# Engineering an antibody Fv against 6-carboxy-5,6,7,8-tetrahydropterin synthase

The target, 6-carboxy-5,6,7,8-tetrahydropterin synthase from Candidatus Thioglobus: MFVLKIVTDFASAHSLRDYPGDCSRLHGHNWQVEMLVASKVLDDTGMAIDFREIKKQTKEVVKRLDHQYLNDVAPFDKLNPTAENIAKYFFEEVGKLINTNDVRVKEVTIWETLRASVTYSED

The starting Fv, with VH and VL each numbered sequentially: VH: EVQLVESGGGLVQPGGSLRLSCAASGFTISKFTIHWVRQAPGKGLEWVASIALNLRLISYADSVKGRFTISADTSKNTAYLQMNSLRAEDTAVYYCARFRFRSSDDDDDDDDEYGAYWGQGTLVTVSS VL: DIQMTQSPSSLSASVGDRVTITCRASQSDLFQVAWYQQKPGKAPKLLIYSASRLQSGVPSRFSGSRSGTDFTLTISSLQPEDFATYYCQQNDLDETTFGQGTKVEIK

Predicted structure:
């Protein structure tokens, strides 16, 4: 099994509904997205999936959130835009774009800061 | 082409007011954070204020809180800095600027959404 | 508030010298640090973004690096045109912080 990793980023603001503490106030982050994609097979060129394709599709999801107040952007207009829910969102939405029988999103890590991250996977 | 042009600088007495403008072209200001950065004669760069309309974020340096107000008019694609209760230490060249940098080495360098863009600056002199 | 403590405040060096300027951030969780060159009467010019990436059109003698909260600008072989003041910058969504500057003088 081969695991491919790409890293990208976006900038957005959020506020956490019904949260007791400073995170309930509007604030922003430069979010870092780590996307791990697993493949069981290689193609005729010896490649599992092109890094550029993973990066391209991850950025399509990034464009939905980038430079936005997340609480105005579906599904975060209803779901709290926590790092946990953002990680799951990327897992599911990028999975819709790239998953096949042989290729799947393995996990997504969302960094709020250089020292704080959440990883979502479905193992 | 991304451009920022400041205007509205001049001589003003202590306690007075002045309004600076930052006219943007080549991009939509609501999609970016616009900063005011000042530099007193012979001194370093000091961040003053920022506005990010789509992010709903406005921030001020402690040295100007309560005296300065940043705003923007999307129909004119222009940011403003209203400066009240001016003091001698507010004497500086005022730049408007747009900063955004990638955190990873994964993309082409031709994207105008990233980089540092500065205006030419406008001088504010606070003197009796 | 994030502080950027830049050192040294000034330095003198000869053409060909290796020059190192440092910034220390007061917080450890920052993605975006930039370095600028400023000559008298001009707006700052971006040299390095995201701690270590060279801006297009900037000579390769300039480089940047990070170690935790410590950020470094290096000029590998100082040239006469590198006489200027240099600033580090921490950039966040809604605010930014500059170091106090380092004046580089050619001996």

All structures and binding effects described here are predicted by computation, and none has been measured.

## Mutant 1: VH R102D

In the starting design, our first reference, Arg102 of CDR-H3 lies near the like-charged Lys59 on a target helix. Consider R102D, which is predicted to worsen binding greatly.

The mutant has no reliable pose, so its contacts cannot explain the result. Reversing a charge to relieve an apparent repulsion can have other costs: here it adds another carboxylate to a very acidic loop, near target Asp9. Arg102 stays.

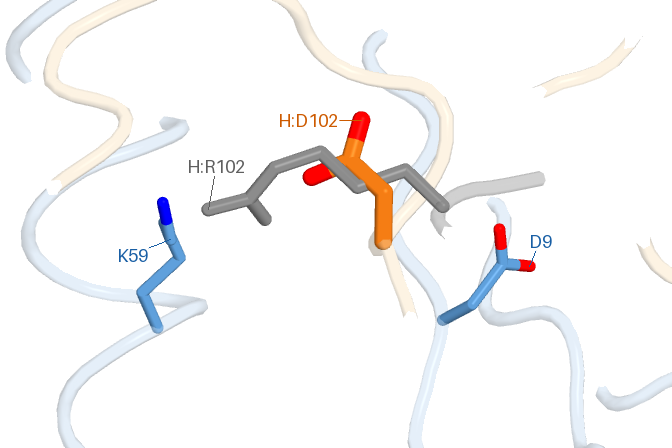
VH R102D beside target Asp9 and Lys59, with the old side chain gray, the new one orange and target residues blue. These views use one predicted model apiece and draw its polar contacts as dashes; some don't hold up in repeat predictions, and the text doesn't count them.

## Mutant 2: VH L55M

Leu55 of CDR-H2 rests against target Ser12 and Ala13 on a strand and His67 and Gln68 on a loop. Against the reference, L55M likely wins on binding.

Met55 touches the same residues, so the contacts alone do not explain the gain; its flexible, unbranched chain may fit between them more comfortably. Elsewhere, VH Arg102 gains a salt bridge to target Asp9, while hydrogen bonds from VH Ser103 to Asp9 and from VL Asp92 to target Asn30 drop away. The L55M mutant becomes the reference.

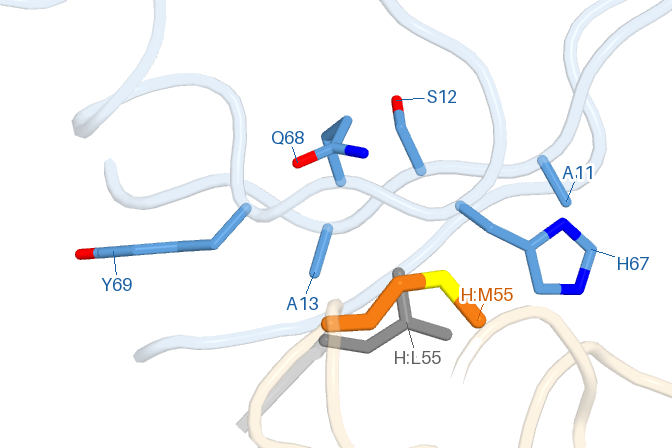
VH L55M among target Ala11, Ser12, Ala13, His67, Gln68 and Tyr69.

## Mutant 3: VH M55T

Met55 spans the space from target Ser12 and Ala13 to His67 and Gln68. If the binder takes on M55T, its engagement with the target will likely be impaired.

Thr55 keeps His67 and Gln68 but loses the strand residues, probably because it is too short to reach both sides. VH Leu57 and VL Leu30 find new contacts, but the salt bridges from VH Arg102 to target Asp9 and from VL Asp29 to target Arg115 disappear. Met55 is kept.

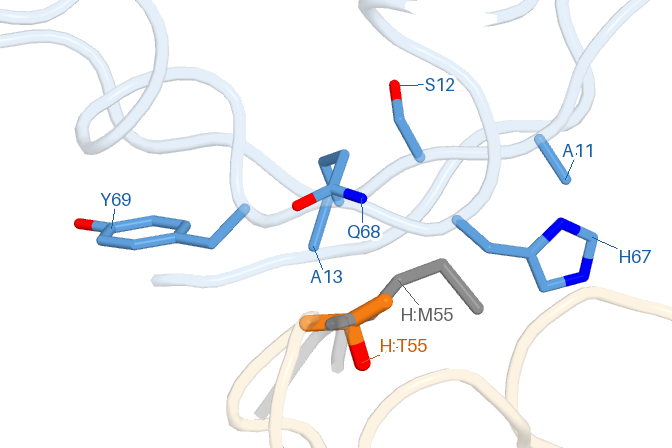
VH M55T with target Ala11 to Ala13 and His67 to Tyr69.

## Mutant 4: VH D107Y

In the reference, Asp107 of CDR-H3 forms a salt bridge with Lys55 on a target helix. Once D107Y is introduced, the modelled interaction weakens.

Tyr107 makes no lasting contact with the target. A neutral ring cannot replace the charge pairing, which is the likely cost. The mutation is discarded.

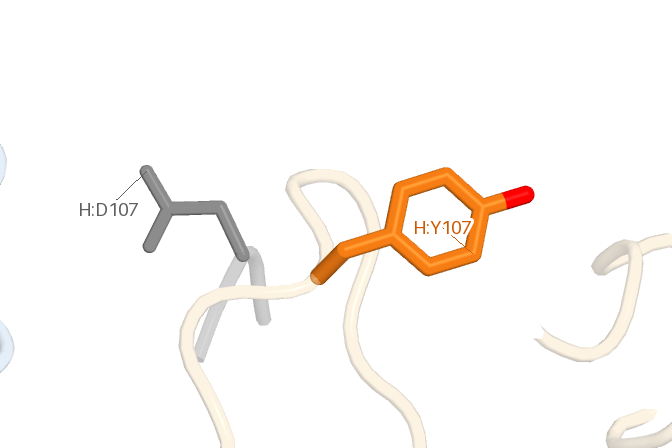
VH D107Y, with the old binder laid onto the new pose and no target residue near enough to draw.

## Mutant 5: VH N54R

Asn54 of CDR-H2 is hydrogen-bonded to target Tyr69, backbone to backbone. Once N54R is made, the binder is expected to grip the target more loosely than the reference does.

Arg54 preserves that bond and adds packing against target Gln68, so the contacts do not account for the loss. Possibly the long, charged side chain is costly to confine without an acidic partner. Asn54 remains.

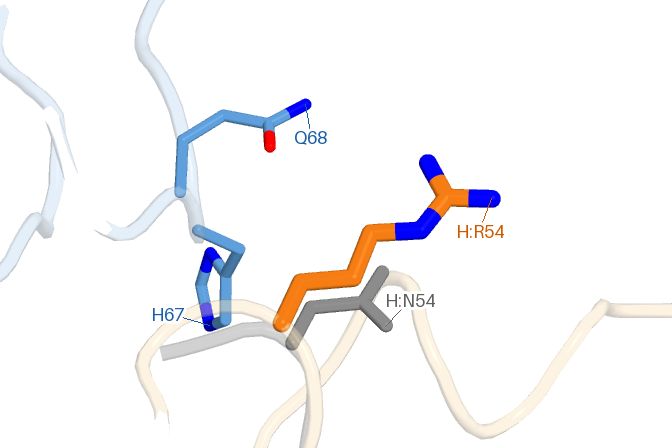
VH N54R next to target His67 and Gln68.

## Mutant 6: VL L30I

Leu30 of CDR-L1 only grazes Leu114 on a target loop. Consider L30I, which tends to leave predicted binding alone.

Ile30 grazes the same residue. VL Asp92 and Leu93 gain contacts with target Asn30, while VH Arg102 loses its salt bridge to target Asp9. Exchanging similar hydrophobic residues at so marginal a contact seems to matter little, and the reference is unchanged.

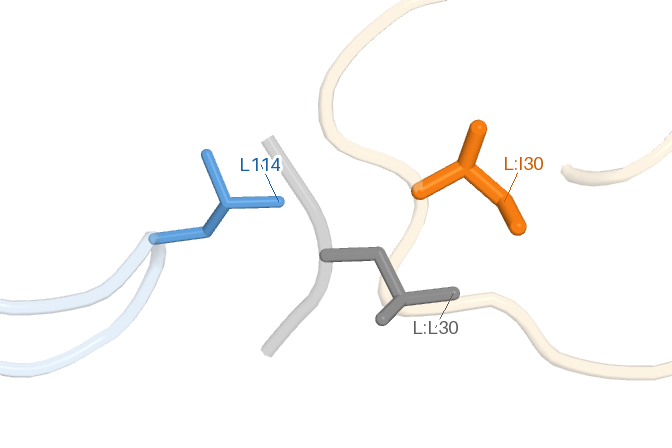
VL L30I alongside target Leu114.

## Mutant 7: VH S103I

Ser103 of CDR-H3 meets target Asp9 through a backbone hydrogen bond. Against the reference, S103I comes out ahead in predicted binding.

Ile103 packs against target Asp9, Asn30 and Gln32, and VL Asp92 regains its hydrogen bond to Asn30. Although these strand residues are polar, their side chains contain methylene groups on which a hydrophobic partner can rest. Isoleucine probably covers surface that serine leaves open. This mutant, carrying L55M and S103I, becomes the reference.

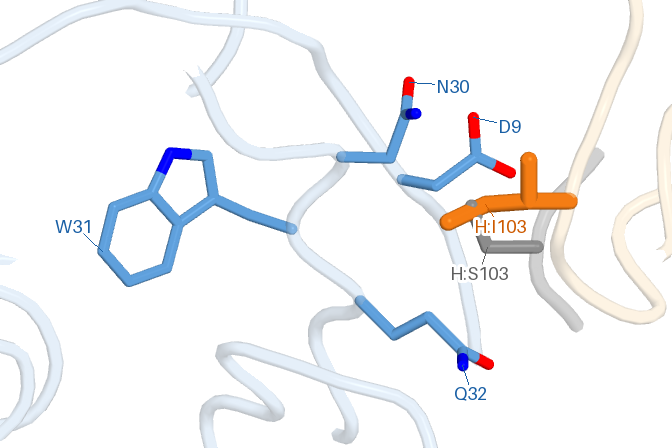
VH S103I with target Asp9, Asn30, Trp31 and Gln32.

## Mutant 8: VH K31N

Lys31 of CDR-H1 makes only glancing contact with target His67. If the binder takes on K31N, its engagement with the target will likely be preserved.

Asn31 brushes His67 and Gln68, and VH Ser104 gains packing against target Gln32. Neither lysine nor asparagine engages the target firmly, which may be why losing the charge has little effect. The reference keeps Lys31.

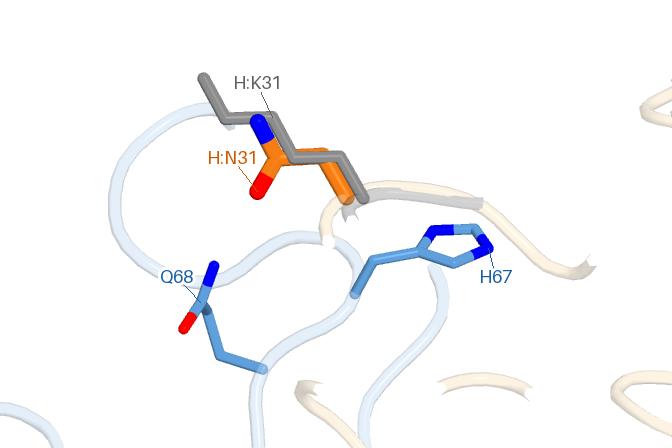
VH K31N near target His67 and Gln68.

## Mutant 9: VH M55L

Met55 still contacts target Ser12, Ala13, His67 and Gln68, and M55L restores the original residue, now alongside Ile103. Once this reversion is introduced, the predicted interaction weakens.

Leu55 reaches the same residues. VH Thr33 gains a backbone hydrogen bond to target His67, while VH Arg100 stops packing against it. Methionine is thus preferred with either serine or isoleucine at 103, presumably for a subtle difference in fit, and it stays.

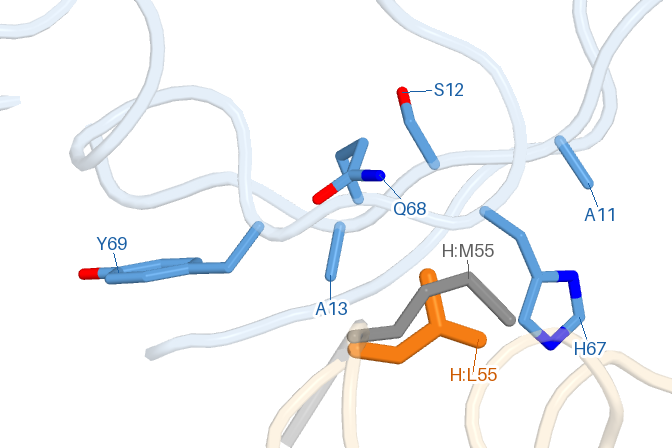
VH M55L amid target Ala11 to Ala13 and His67 to Tyr69.

## Mutant 10: VH S104H

Ser104 of CDR-H3 nestles against target Thr8 and Asp9, bonding to Asp9 through both backbone and side chain. Once S104H is made, the binder is predicted to hold the target less tightly than the reference does.

His104 instead touches target Val7 and hydrogen-bonds to Gln32. VH Ile103 loses target Asn30, and VH Asp106 loses its hydrogen bond to Thr8. The ring is probably too large for the serine's position and disturbs its neighbors. Ser104 is retained.

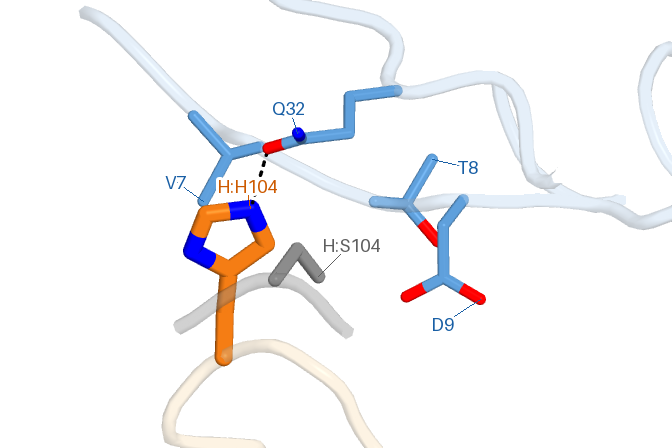
VH S104H with target Val7, Thr8, Asp9 and Gln32.

## Mutant 11: VL D29N

In the current reference, Asp29 of CDR-L1 lightly brushes target Leu114 and Arg115. Consider D29N, which leaves computed binding about where it was.

Asn29 has no persistent target contact. An acid near an arginine may look valuable, but the tie suggests that this loose pairing contributes little. The mutation is not adopted.

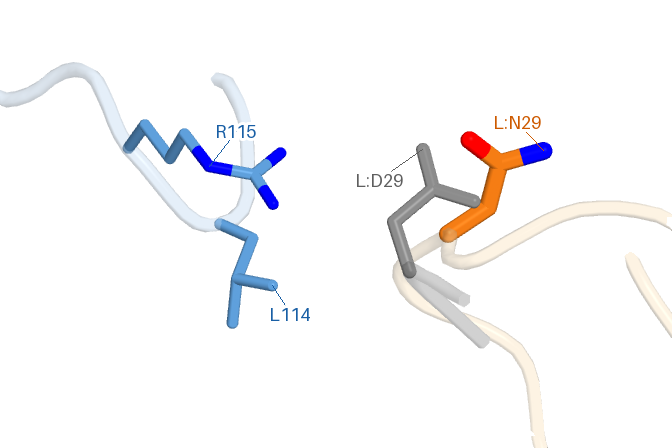
VL D29N near target Leu114 and Arg115.

## Mutant 12: VH S104E

S104E replaces the serine that lies against target Thr8 and hydrogen-bonds to Asp9. Against the reference, it likely loses on binding.

Glu104 touches only target Val7. Again VH Ile103 loses target Asn30 and VH Asp106 its bond to Thr8, and VL Asp92 also releases Asn30. New bonds from VH Lys31 and Arg100 evidently do not compensate. Repulsion from Asp9 may contribute, but the similar result with histidine points to size and the lost serine bonds. Ser104 stays.

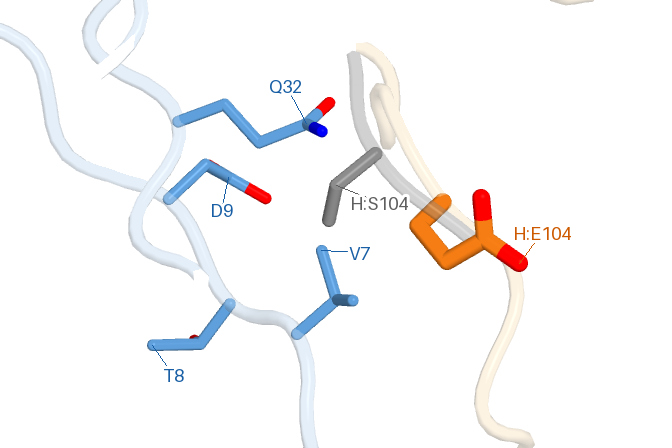
VH S104E beside target Val7, Thr8, Asp9 and Gln32.

## Mutant 13: VL F31D

Phe31 of CDR-L1 leans on target Leu114. If the binder takes on F31D, its engagement with the target is expected to hold roughly steady.

Asp31 only skims Leu114, while VH Ser104 picks up target Gln32. That an acid can stand in for an aromatic ring suggests this hydrophobic contact is peripheral. The reference retains Phe31.

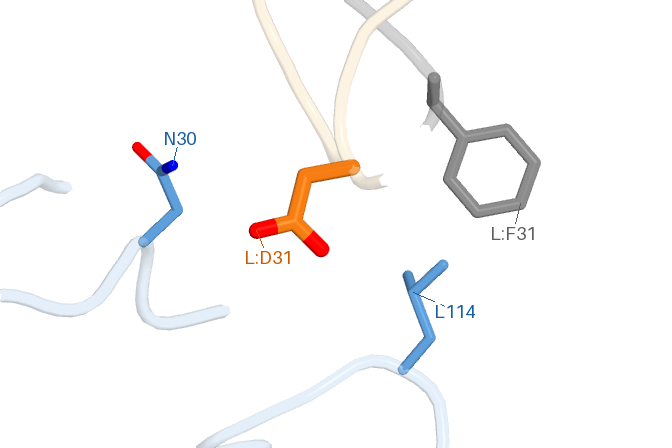
VL F31D with target Asn30 and Leu114.

## Mutant 14: VH I103H

Ile103 covers target Asp9, Asn30 and Gln32. Once I103H is introduced, the interaction weakens in the model.

His103 hydrogen-bonds to Gln32 but gives up the packing, and VH Asp106 no longer packs against target Lys55. A polar bond, which must compete with water, appears a poor exchange for a close hydrophobic fit. Ile103 is kept.

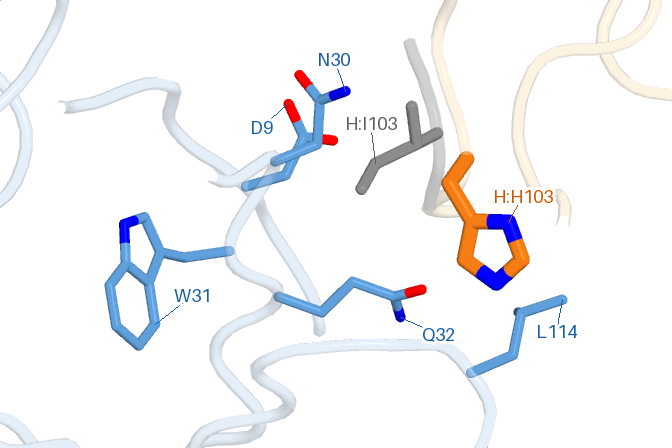
VH I103H among target Asp9, Asn30, Trp31, Gln32 and Leu114.

## Mutant 15: VH R102N

Arg102, though still near target Lys59, now hydrogen-bonds to target Thr8 and the Asp9 backbone and forms a salt bridge with Asp9. Once R102N is made, the binder will likely grip the target more loosely than the reference does.

Asn102 scarcely reaches Asp9. VH Arg100 takes over the salt bridge, but VH Ile103 and Ser104 lose some of their strand contacts. Together with R102D, this suggests that arginine's reach and positive charge outweigh any repulsion from Lys59. Arg102 remains.

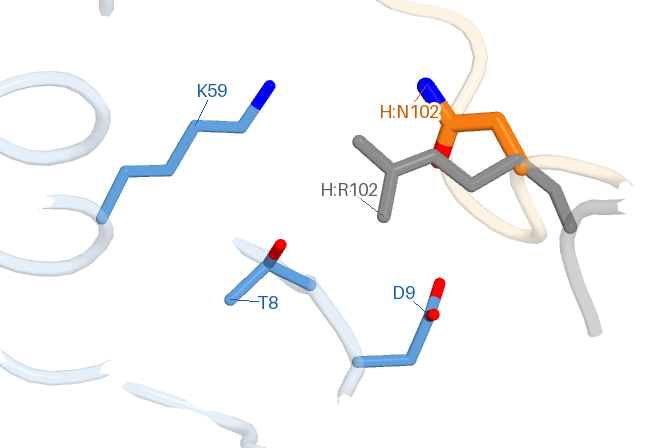
VH R102N with target Thr8, Asp9 and Lys59.

## Mutant 16: VH I103Y

Ile103 lies across target Asp9, Asn30 and Gln32. Consider I103Y, which tends to worsen predicted binding.

Tyr103 packs against and hydrogen-bonds to Asn30 but leaves Asp9 and Gln32, while VH Ser104 and Asp106 lose contacts with target Thr8. Serine, histidine and tyrosine all offer hydrogen bonds, yet all trail isoleucine, so a compact aliphatic shape seems to matter more. The reference stands.

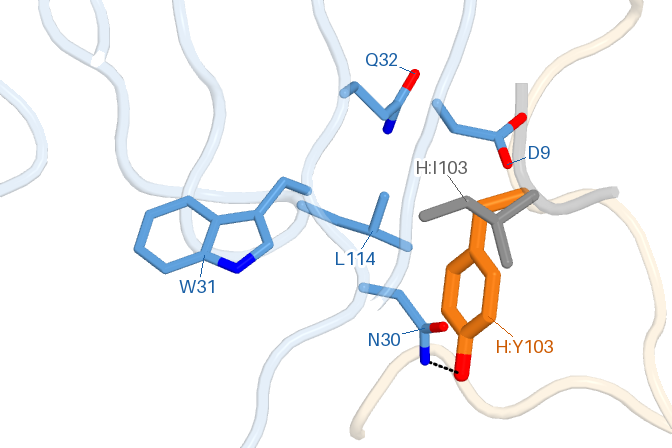
VH I103Y beside target Asp9, Asn30, Trp31, Gln32 and Leu114.

## Mutant 17: VH M55F

Met55 sits between target Ser12 and Ala13 on one side and His67 and Gln68 on the other. Against the reference, M55F likely loses on binding by a wide margin.

Phe55 gains target Ala11 and loses Gln68, while VH Asn54 and Arg100 form new hydrogen bonds to His67. These contacts do not explain so large a drop. A rigid ring may strain a site to which methionine can adapt. Met55 is kept.

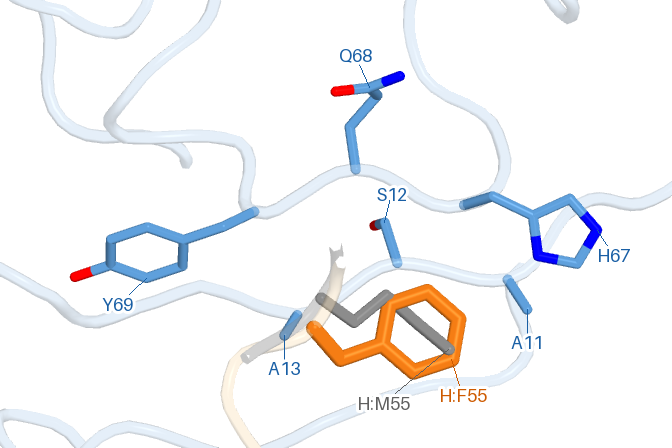
VH M55F with target Ala11 to Ala13 and His67 to Tyr69.

## What the predictions favor at this target

The best design is mutant 7, carrying VH L55M and S103I. It is predicted to bind far better than the starting Fv, although its modelled interface is only moderately confident.

Its sequence: VH: EVQLVESGGGLVQPGGSLRLSCAASGFTISKFTIHWVRQAPGKGLEWVASIALNMRLISYADSVKGRFTISADTSKNTAYLQMNSLRAEDTAVYYCARFRFRISDDDDDDDDEYGAYWGQGTLVTVSS VL: DIQMTQSPSSLSASVGDRVTITCRASQSDLFQVAWYQQKPGKAPKLLIYSASRLQSGVPSRFSGSRSGTDFTLTISSLQPEDFATYYCQQNDLDETTFGQGTKVEIK

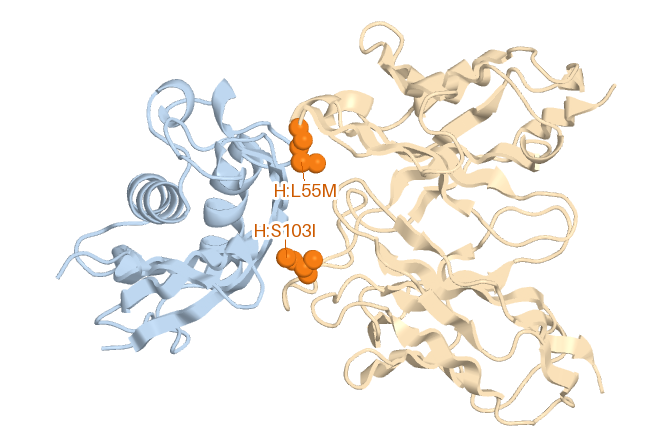
The final complex, with the target pale blue, the binder pale orange and the side chains that differ from the start shown as orange spheres.

VH carries most of the predicted interface. In CDR-H2, position 55 favors a long, flexible, hydrophobic methionine between target Ser12, Ala13, His67 and Gln68. Leucine and threonine do worse, and phenylalanine far worse. Position 54 bonds to target Tyr69 through its backbone and prefers asparagine to arginine.

CDR-H3 engages the target strands around Asp9 with consecutive residues of different character. The predictions favor arginine at 102 to pair with Asp9, isoleucine at 103 to cover Asp9, Asn30 and Gln32, and a small serine at 104 to hydrogen-bond at close range. Further along, acidic residues suit target Lys55 and Lys59: VH Asp106 and Asp108 form salt bridges there in the final model, and Asp107 outperforms tyrosine.

Other contacts remain untested by mutation, including VH Arg56 with target Asp72, VH Arg100 with target Asp66, and VL Asp92 and Leu93 around target Asn30. VH position 31 and VL positions 29 to 31 tolerate the substitutions tried, without gain. Above all, the predictions argue against removing Arg102, placing rings at VH 55 or 103, or enlarging VH Ser104.